# Mutations in a minibinder against a NIPSNAP domain-containing protein

The chemical problem at this site is to grip a surface made largely of loops, where prolines and exposed backbone lie among side chains of both charges. The target is a NIPSNAP domain-containing protein from a Pyrinomonadaceae bacterium, and the binder has 73 residues. All structures and outcomes here are model predictions, untested by experiment.

Target sequence: MRKALLGALFVTTLLVANNAAFAQNPNYEAGPVWRMIYYRIKPGQDAASWKDFQENLKPIFEQAKKEGTFLDYKIFQNPLKDRPDDWDVLLTIALPNYAMLDQLEAKAAALYSKHYGSPEASAAAGKKRGELREVISMRLVREVSLK

Starting binder: NEEEIARLEKEKAALKEAQYYLSEDIRDTRKQIKAAGGGNDPALVKKLKKLEEQWEGKRRKLKKVLIQLEALQ

This is the structural model for those sequences.
Amino acid sequence: MRKALLGALFVTTLLVANNAAFAQNPNYEAGPVWRMIYYRIKPGQDAASWKDFQENLKPIFEQAKKEGTFLDYKIFQNPLKDRPDDWDVLLTIALPNYAMLDQLEAKAAALYSKHYGSPEASAAAGKKRGELREVISMRLVREVSLK
Amino acid sequence: NEEEIARLEKEKAALKEAQYYLSEDIRDTRKQIKAAGGGNDPALVKKLKKLEEQWEGKRRKLKKVLIQLEALQ
């Protein structure tokens, strides 16, 4: 009776501590997970690359947002680079959680294939897109808000 | 303001293109230094420094152009 009661109290205390340790941080709230895609635009291709973003990326990404695959997306320009090998454009994609990462590739491929008409047309568009800009880095980050 | 905006946009494009090729030259020069064993080749080190100074000069000019374009729009 005493040993069983003490063991139950220890287990209860441990579960409470575990839940508190996993559920919260005292200094910040966790927000969305962001996929960060860093591009370098090929010389002379600024106008063509921005036209491609507007005509192709925007309808694809708006559909992804409508379907709940993306919470949001933002595009940043870097016109005053801090380093010679720095990025020109940062495409950011907000995901609801880490679990969405497992689905992201397949869901994005389906949307690209639908937009271009087939997986083959999407691949051809991807090859031509490489004449406009290149991916130089990718990051996965988590947004946080300070309390 | 239309003629000045067009001039500044052309200058912006030229500066961005110049920076692109300077960045390529900097990368290539850094590779040459690494291939020479992290090298004390004075000619490569001097070339790299000159390229970096040229790149930074283009950046300063580009900043001025961006400020001027925003003021006209």

Binder helix 1 initially meets target Arg40, Pro43, Asp46 and Pro84, while helix 2 lies along the target loop from Pro79 to Pro84. Each design is made from, and compared with, the best so far, called the parent.

## Design 1: p.Ser23Gln

For binding to the target, p.Ser23Gln is predicted to be detrimental. Ser23, in helix 1, packs against target Pro84 and hydrogen-bonds to its backbone. Glutamine keeps only the packing, perhaps because its longer side chain overshoots the bonding position. The salt bridge from binder Glu24 to target Arg40 also disappears.

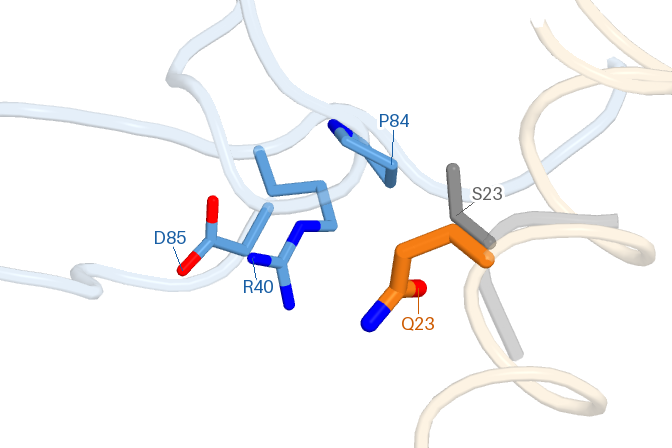
p.Ser23Gln with target Arg40, Pro84 and Asp85; close-ups show the old side chain in gray, the new in orange and target residues in blue. The close-ups each come from a single predicted structure, whose polar contacts are dashed; only those that persist from model to model count as bonds in the text.

## Design 2: p.Ile26Phe + p.Leu62Thr

The predicted verdict on p.Ile26Phe + p.Leu62Thr is a loss. In helix 1, Phe26 rests on target Pro84 as isoleucine does. In helix 2, Leu62 only grazes target Pro79 and Leu80, whereas threonine packs against Leu80. Binder Ser23 shifts its hydrogen bond from the target's Pro84 backbone to that of Asp85, and binder Lys16 gains contacts with target Asp46 and Asp88. Neither mutation can be blamed individually.

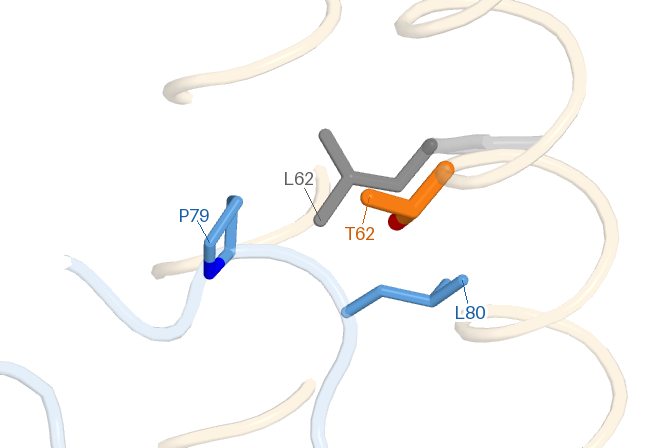
p.Leu62Thr with target Pro79 and Leu80.

## Design 3: p.Leu62Phe

Relative to the parent, p.Leu62Phe is expected to give a poorer binder. Like leucine, the larger ring merely brushes target Pro79 and Leu80. Binder Lys16 again gains packing with target Asp46 and a salt bridge to Asp88, so the contacts leave the decline unexplained.

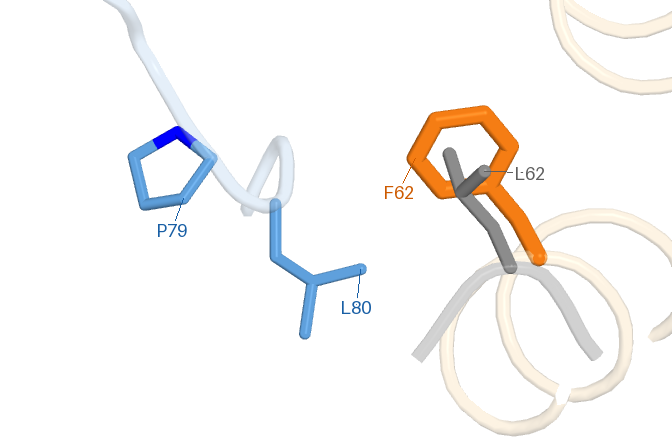
p.Leu62Phe with target Pro79 and Leu80.

## Design 4: p.Tyr20Phe + p.Arg59Met

The p.Tyr20Phe + p.Arg59Met variant is modelled as a severely impaired binder. Tyr20, in helix 1, packs against target Arg40 and Pro43 and makes a backbone hydrogen bond with Arg40. Arg59, in helix 2, lies on target Leu80, hydrogen-bonds to the Lys81 backbone and pairs with Asp82. Both replacements remove polar groups, but the variant cannot be placed reliably on the target, so its contacts are unknown.

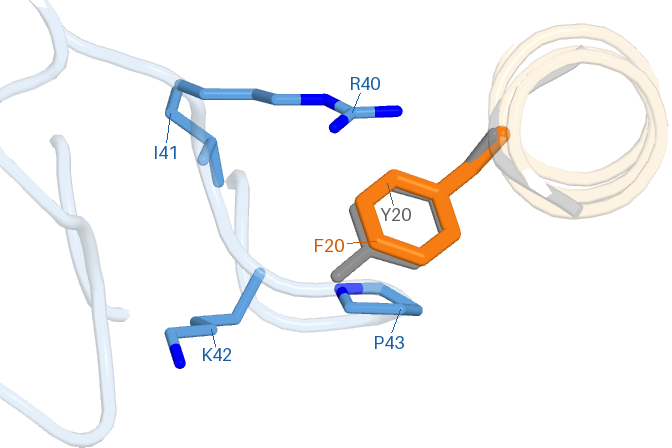
p.Tyr20Phe with target Arg40, Ile41, Lys42 and Pro43.

## Design 5: p.Glu24Lys + p.Leu62Trp

The combination p.Glu24Lys + p.Leu62Trp is predicted to harm binding. Reversing the charge at position 24 in helix 1 removes the salt bridge to target Arg40, and lysine finds no stable partner. Trp62 adds a hydrogen bond to the target's Pro79 backbone, and binder Lys16 makes the same gains as before. The lost charge pair may matter, but tryptophan could also contribute.

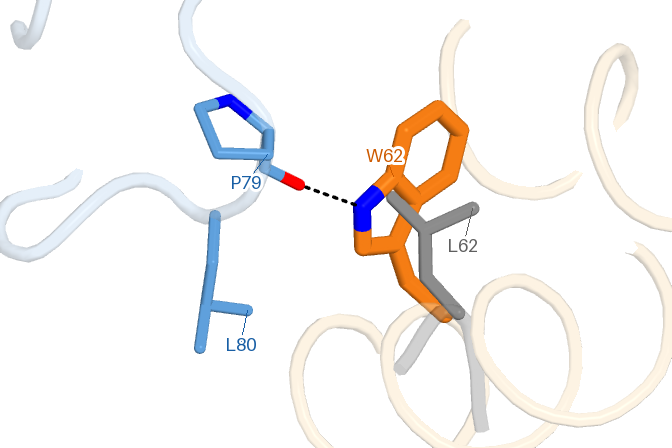
p.Leu62Trp with target Pro79 and Leu80.

## Design 6: p.Arg59Leu

For p.Arg59Leu, the computed verdict is a loss. Leucine preserves the packing against target Leu80 but cannot bond to the Lys81 backbone or pair with Asp82. Although binder Glu17 gains contact with target Pro43, this single mutation suggests that the loop needs arginine's charged tip as well as its nonpolar stem.

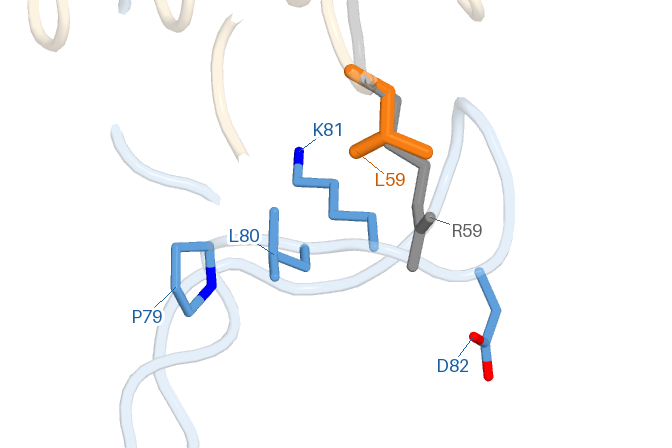
p.Arg59Leu with target Pro79, Leu80, Lys81 and Asp82.

## Design 7: p.Tyr20Arg

Compared with the parent, p.Tyr20Arg makes a better predicted binder. Arginine gives up tyrosine's contacts with target Arg40, packs against Ile41, Pro43 and Asp46, and forms salt bridges with Asp46 and Asp88. Engaging both carboxylates plausibly outweighs the like charge of target Lys81 nearby.

Helix 1 contacts also rearrange. Binder Glu17 hydrogen-bonds to the target's Gly44 backbone, while binder Glu24 and Arg27 pack against target Pro43 and Arg40, respectively. Binder Lys16 and Glu24 lose their salt bridges. This design becomes the parent.

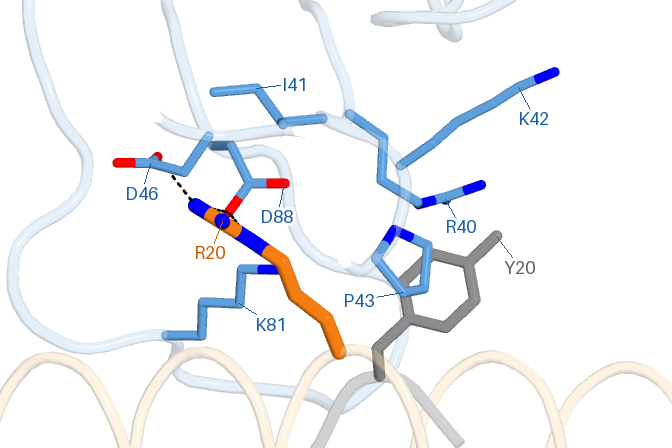
p.Tyr20Arg with target Arg40, Ile41, Lys42, Pro43, Asp46, Lys81 and Asp88.

## Design 8: p.Glu17Ala

The p.Glu17Ala variant is predicted to be a greatly impaired binder. Alanine loses the hydrogen bond to the target's Gly44 backbone and makes no lasting contact, while binder Arg20 stops packing against target Asp46. Glu17 may therefore both hold this loop and help seat the arginine.

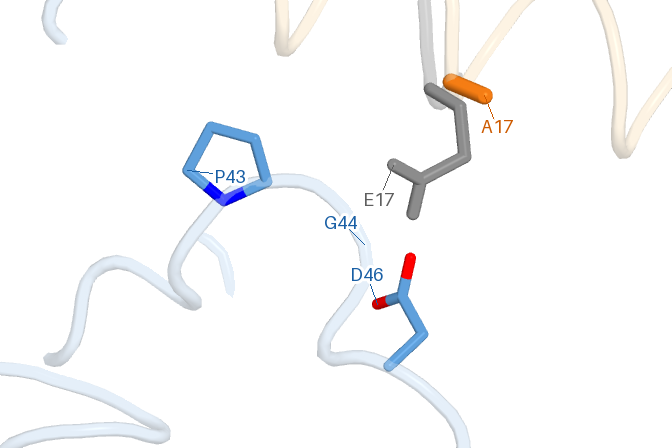
p.Glu17Ala with target Pro43, Gly44 and Asp46.

## Design 9: p.Arg20Tyr + p.Ile67Leu

For binding, p.Arg20Tyr + p.Ile67Leu is predicted to be roughly neutral. Tyrosine recovers its original contacts with target Arg40 and Pro43, and the salt bridges of binder Lys16 and Glu24 return, replacing the network around Arg20. Position 67, in helix 2, has no persistent target contact with either residue. Leucine might offset a cost of the reversion, though the contacts do not show how. The parent is retained.

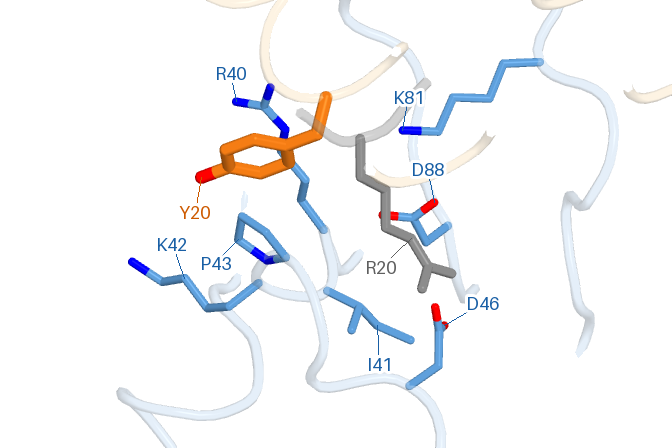
p.Arg20Tyr with target Arg40, Ile41, Lys42, Pro43, Asp46, Lys81 and Asp88.

## Design 10: p.Arg27Phe + p.Asn40Lys

The modelled verdict on p.Arg27Phe + p.Asn40Lys is a gain. Arg27, in helix 1, pairs with target Asp85 but packs against the like-charged Arg40. Phenylalanine trades both the salt bridge and the repulsion for packing against target Arg40, Pro84 and Asp85, and binder Trp55 gains contact with target Asp82. Binder position 40, in a loop, makes no stable contact before or after. The ring is the likelier cause, but it is not isolated. Both mutations are carried forward.

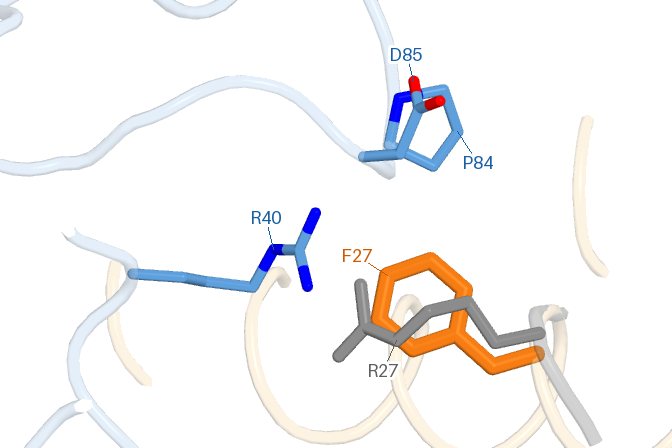
p.Arg27Phe with target Arg40, Pro84 and Asp85.

## Design 11: p.Glu17Met + p.Lys63Arg

Relative to the parent, p.Glu17Met + p.Lys63Arg is expected to give a much poorer binder. Glu17 packs against target Pro43 and bonds to the Gly44 backbone, whereas methionine only skims Gly44. In helix 2, Arg63 rests on target Leu80 as lysine does. Binder Arg20 and Trp55 lose packing with target Asp46 and Asp82, respectively. The resemblance to p.Glu17Ala points to position 17, without clearing Arg63.

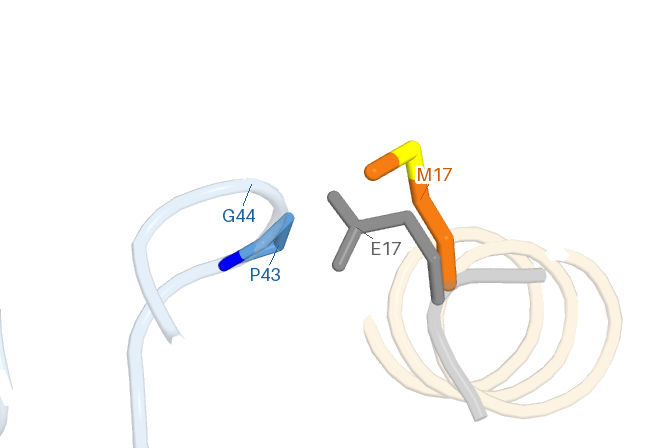
p.Glu17Met with target Pro43 and Gly44.

## Design 12: p.Leu62Ile

The p.Leu62Ile variant is modelled as a roughly equivalent binder. In this parent, Leu62 packs against target Leu80, and its isomer does likewise. Binder Arg20 adds a hydrogen bond to the target's Ile41 backbone without evident benefit. Leucine stays.

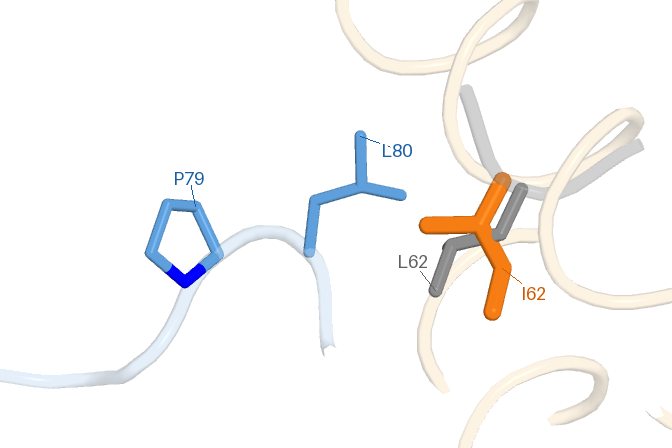
p.Leu62Ile with target Pro79 and Leu80.

## Design 13: p.Arg20Tyr

On its own, p.Arg20Tyr is predicted to be detrimental to binding. Tyrosine packs against target Arg40 and Pro43 but cannot replace the salt bridges to Asp46 and Asp88. Binder Glu17 loses its bond to target Gly44, and binder Glu24 leaves target Pro43. The returning salt bridges of binder Lys16 and Glu24 apparently do not compensate, which supports the reading of design 7.

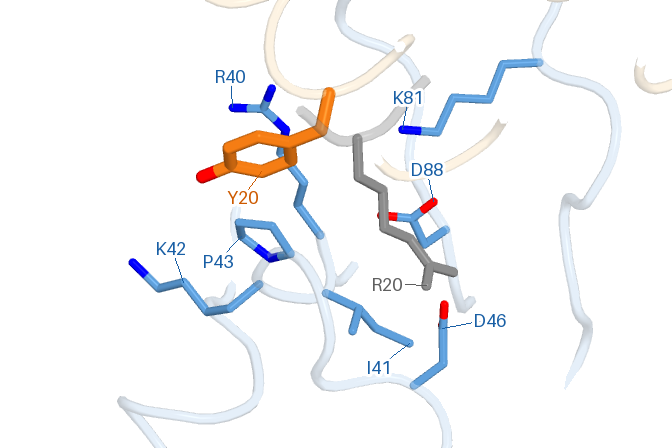
p.Arg20Tyr with target Arg40, Ile41, Lys42, Pro43, Asp46, Lys81 and Asp88.

## Design 14: p.Ile67Lys

For p.Ile67Lys, the predicted verdict is a gain. Neither residue contacts the target consistently, so the interface offers no explanation. Lysine generally favors helices more than isoleucine and tolerates solvent better, making an indirect effect on helix 2 conceivable. This design becomes the parent.

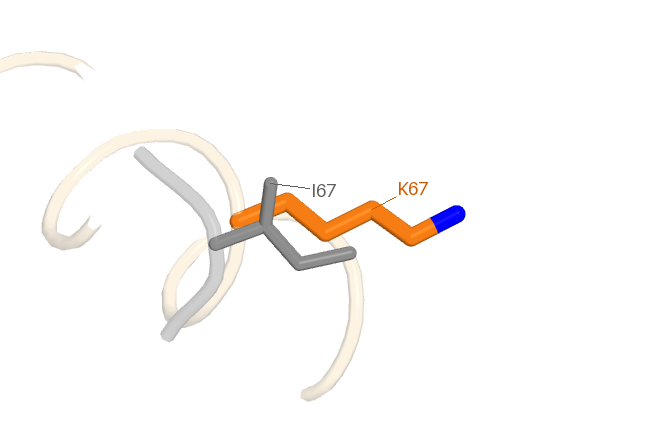
p.Ile67Lys, with no target residue near enough to be drawn.

## Design 15: p.Lys16Gln + p.Arg59Ser

Against the parent, p.Lys16Gln + p.Arg59Ser makes a far poorer predicted binder. Lys16, in helix 1, now only grazes target Asn78 and Pro79, and glutamine grazes Pro79. Ser59 scarcely reaches target Leu80 and Lys81, forfeiting arginine's packing, hydrogen bond and salt bridge. Position 59 probably dominates, although the mutations are not separated.

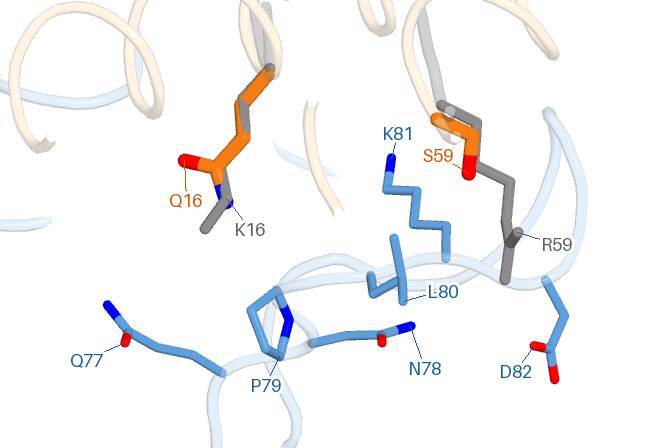
p.Lys16Gln + p.Arg59Ser with target Gln77, Asn78, Pro79, Leu80, Lys81 and Asp82.

## Design 16: p.Glu17Asp + p.Phe27Trp

The p.Glu17Asp + p.Phe27Trp variant is expected to be an impaired binder. The shorter Asp17 keeps the bond to the target's Gly44 backbone but loses packing against Pro43. The bulkier Trp27 holds none of phenylalanine's contacts with target Arg40, Pro84 and Asp85. Both mutations conserve chemical class yet lose packing, and either could be responsible.

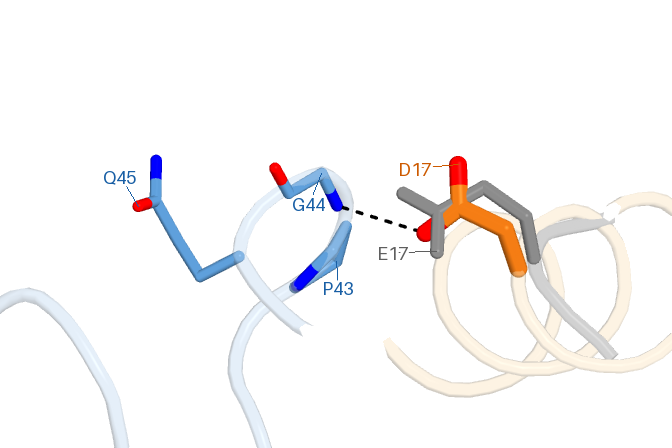
p.Glu17Asp with target Pro43, Gly44 and Gln45.

## Design 17: p.Glu17Arg + p.Arg59His

For binding to the target, p.Glu17Arg + p.Arg59His is predicted to be strongly detrimental. Arg17 loses glutamate's hold on target Pro43 and Gly44. His59 retains the contacts with target Leu80 and the Lys81 backbone, but not the salt bridge to Asp82. Binder Arg20 and Trp55 again lose packing with target Asp46 and Asp82. Both mutations plausibly contribute.

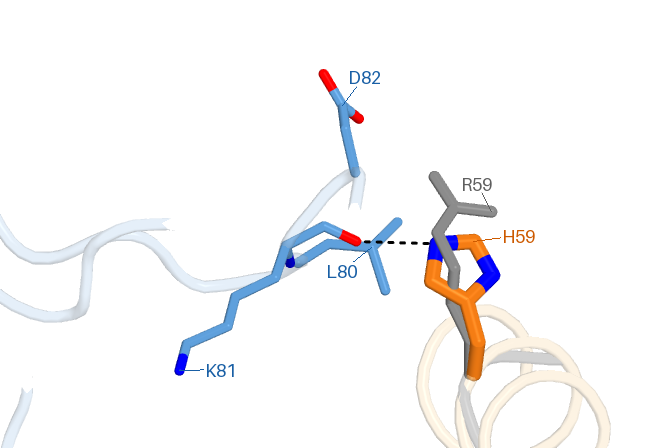
p.Arg59His with target Leu80, Lys81 and Asp82.

## The resulting binder

The best overall is design 14, which differs from the start by p.Tyr20Arg + p.Arg27Phe + p.Asn40Lys + p.Ile67Lys. It is predicted to bind far better than the starting binder, with a confidently modelled interface.

Final sequence: NEEEIARLEKEKAALKEAQRYLSEDIFDTRKQIKAAGGGKDPALVKKLKKLEEQWEGKRRKLKKVLKQLEALQ

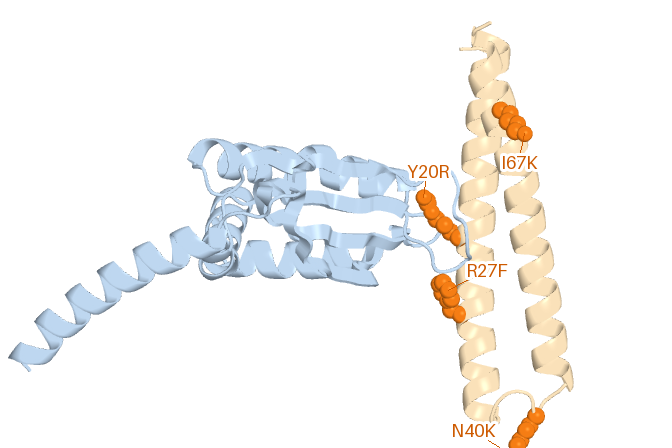
The final complex, with the target in pale blue, the binder in pale orange and side chains that differ from the start as orange spheres.

## What this target wants from a binder

The predictions favor three charged anchors on the binder: Glu17 against target Pro43 and the Gly44 backbone, Arg20 between target Asp46 and Asp88, and Arg59 along target Leu80, Lys81 and Asp82. A small hydrogen-bonding serine at binder position 23 suits the target's Pro84 backbone.

Packing surrounds these anchors. Binder Tyr21 and Glu24 cover target Pro43; binder Ile26, Phe27 and Trp55 gather around target Pro84; and binder Leu62, Lys63 and Leu66 meet target Leu80. Position 62 accepts leucine or isoleucine. Lysine is favored at binder position 67 despite making no stable contact, while support for Phe27 and binder Lys40 comes from paired mutations.

The predictions argue against removing the anchors' polar tips, lengthening Ser23 to glutamine, or placing aromatic rings at position 62. They also caution against judging a mutation by added contacts alone, since several designs gain some and still fare worse.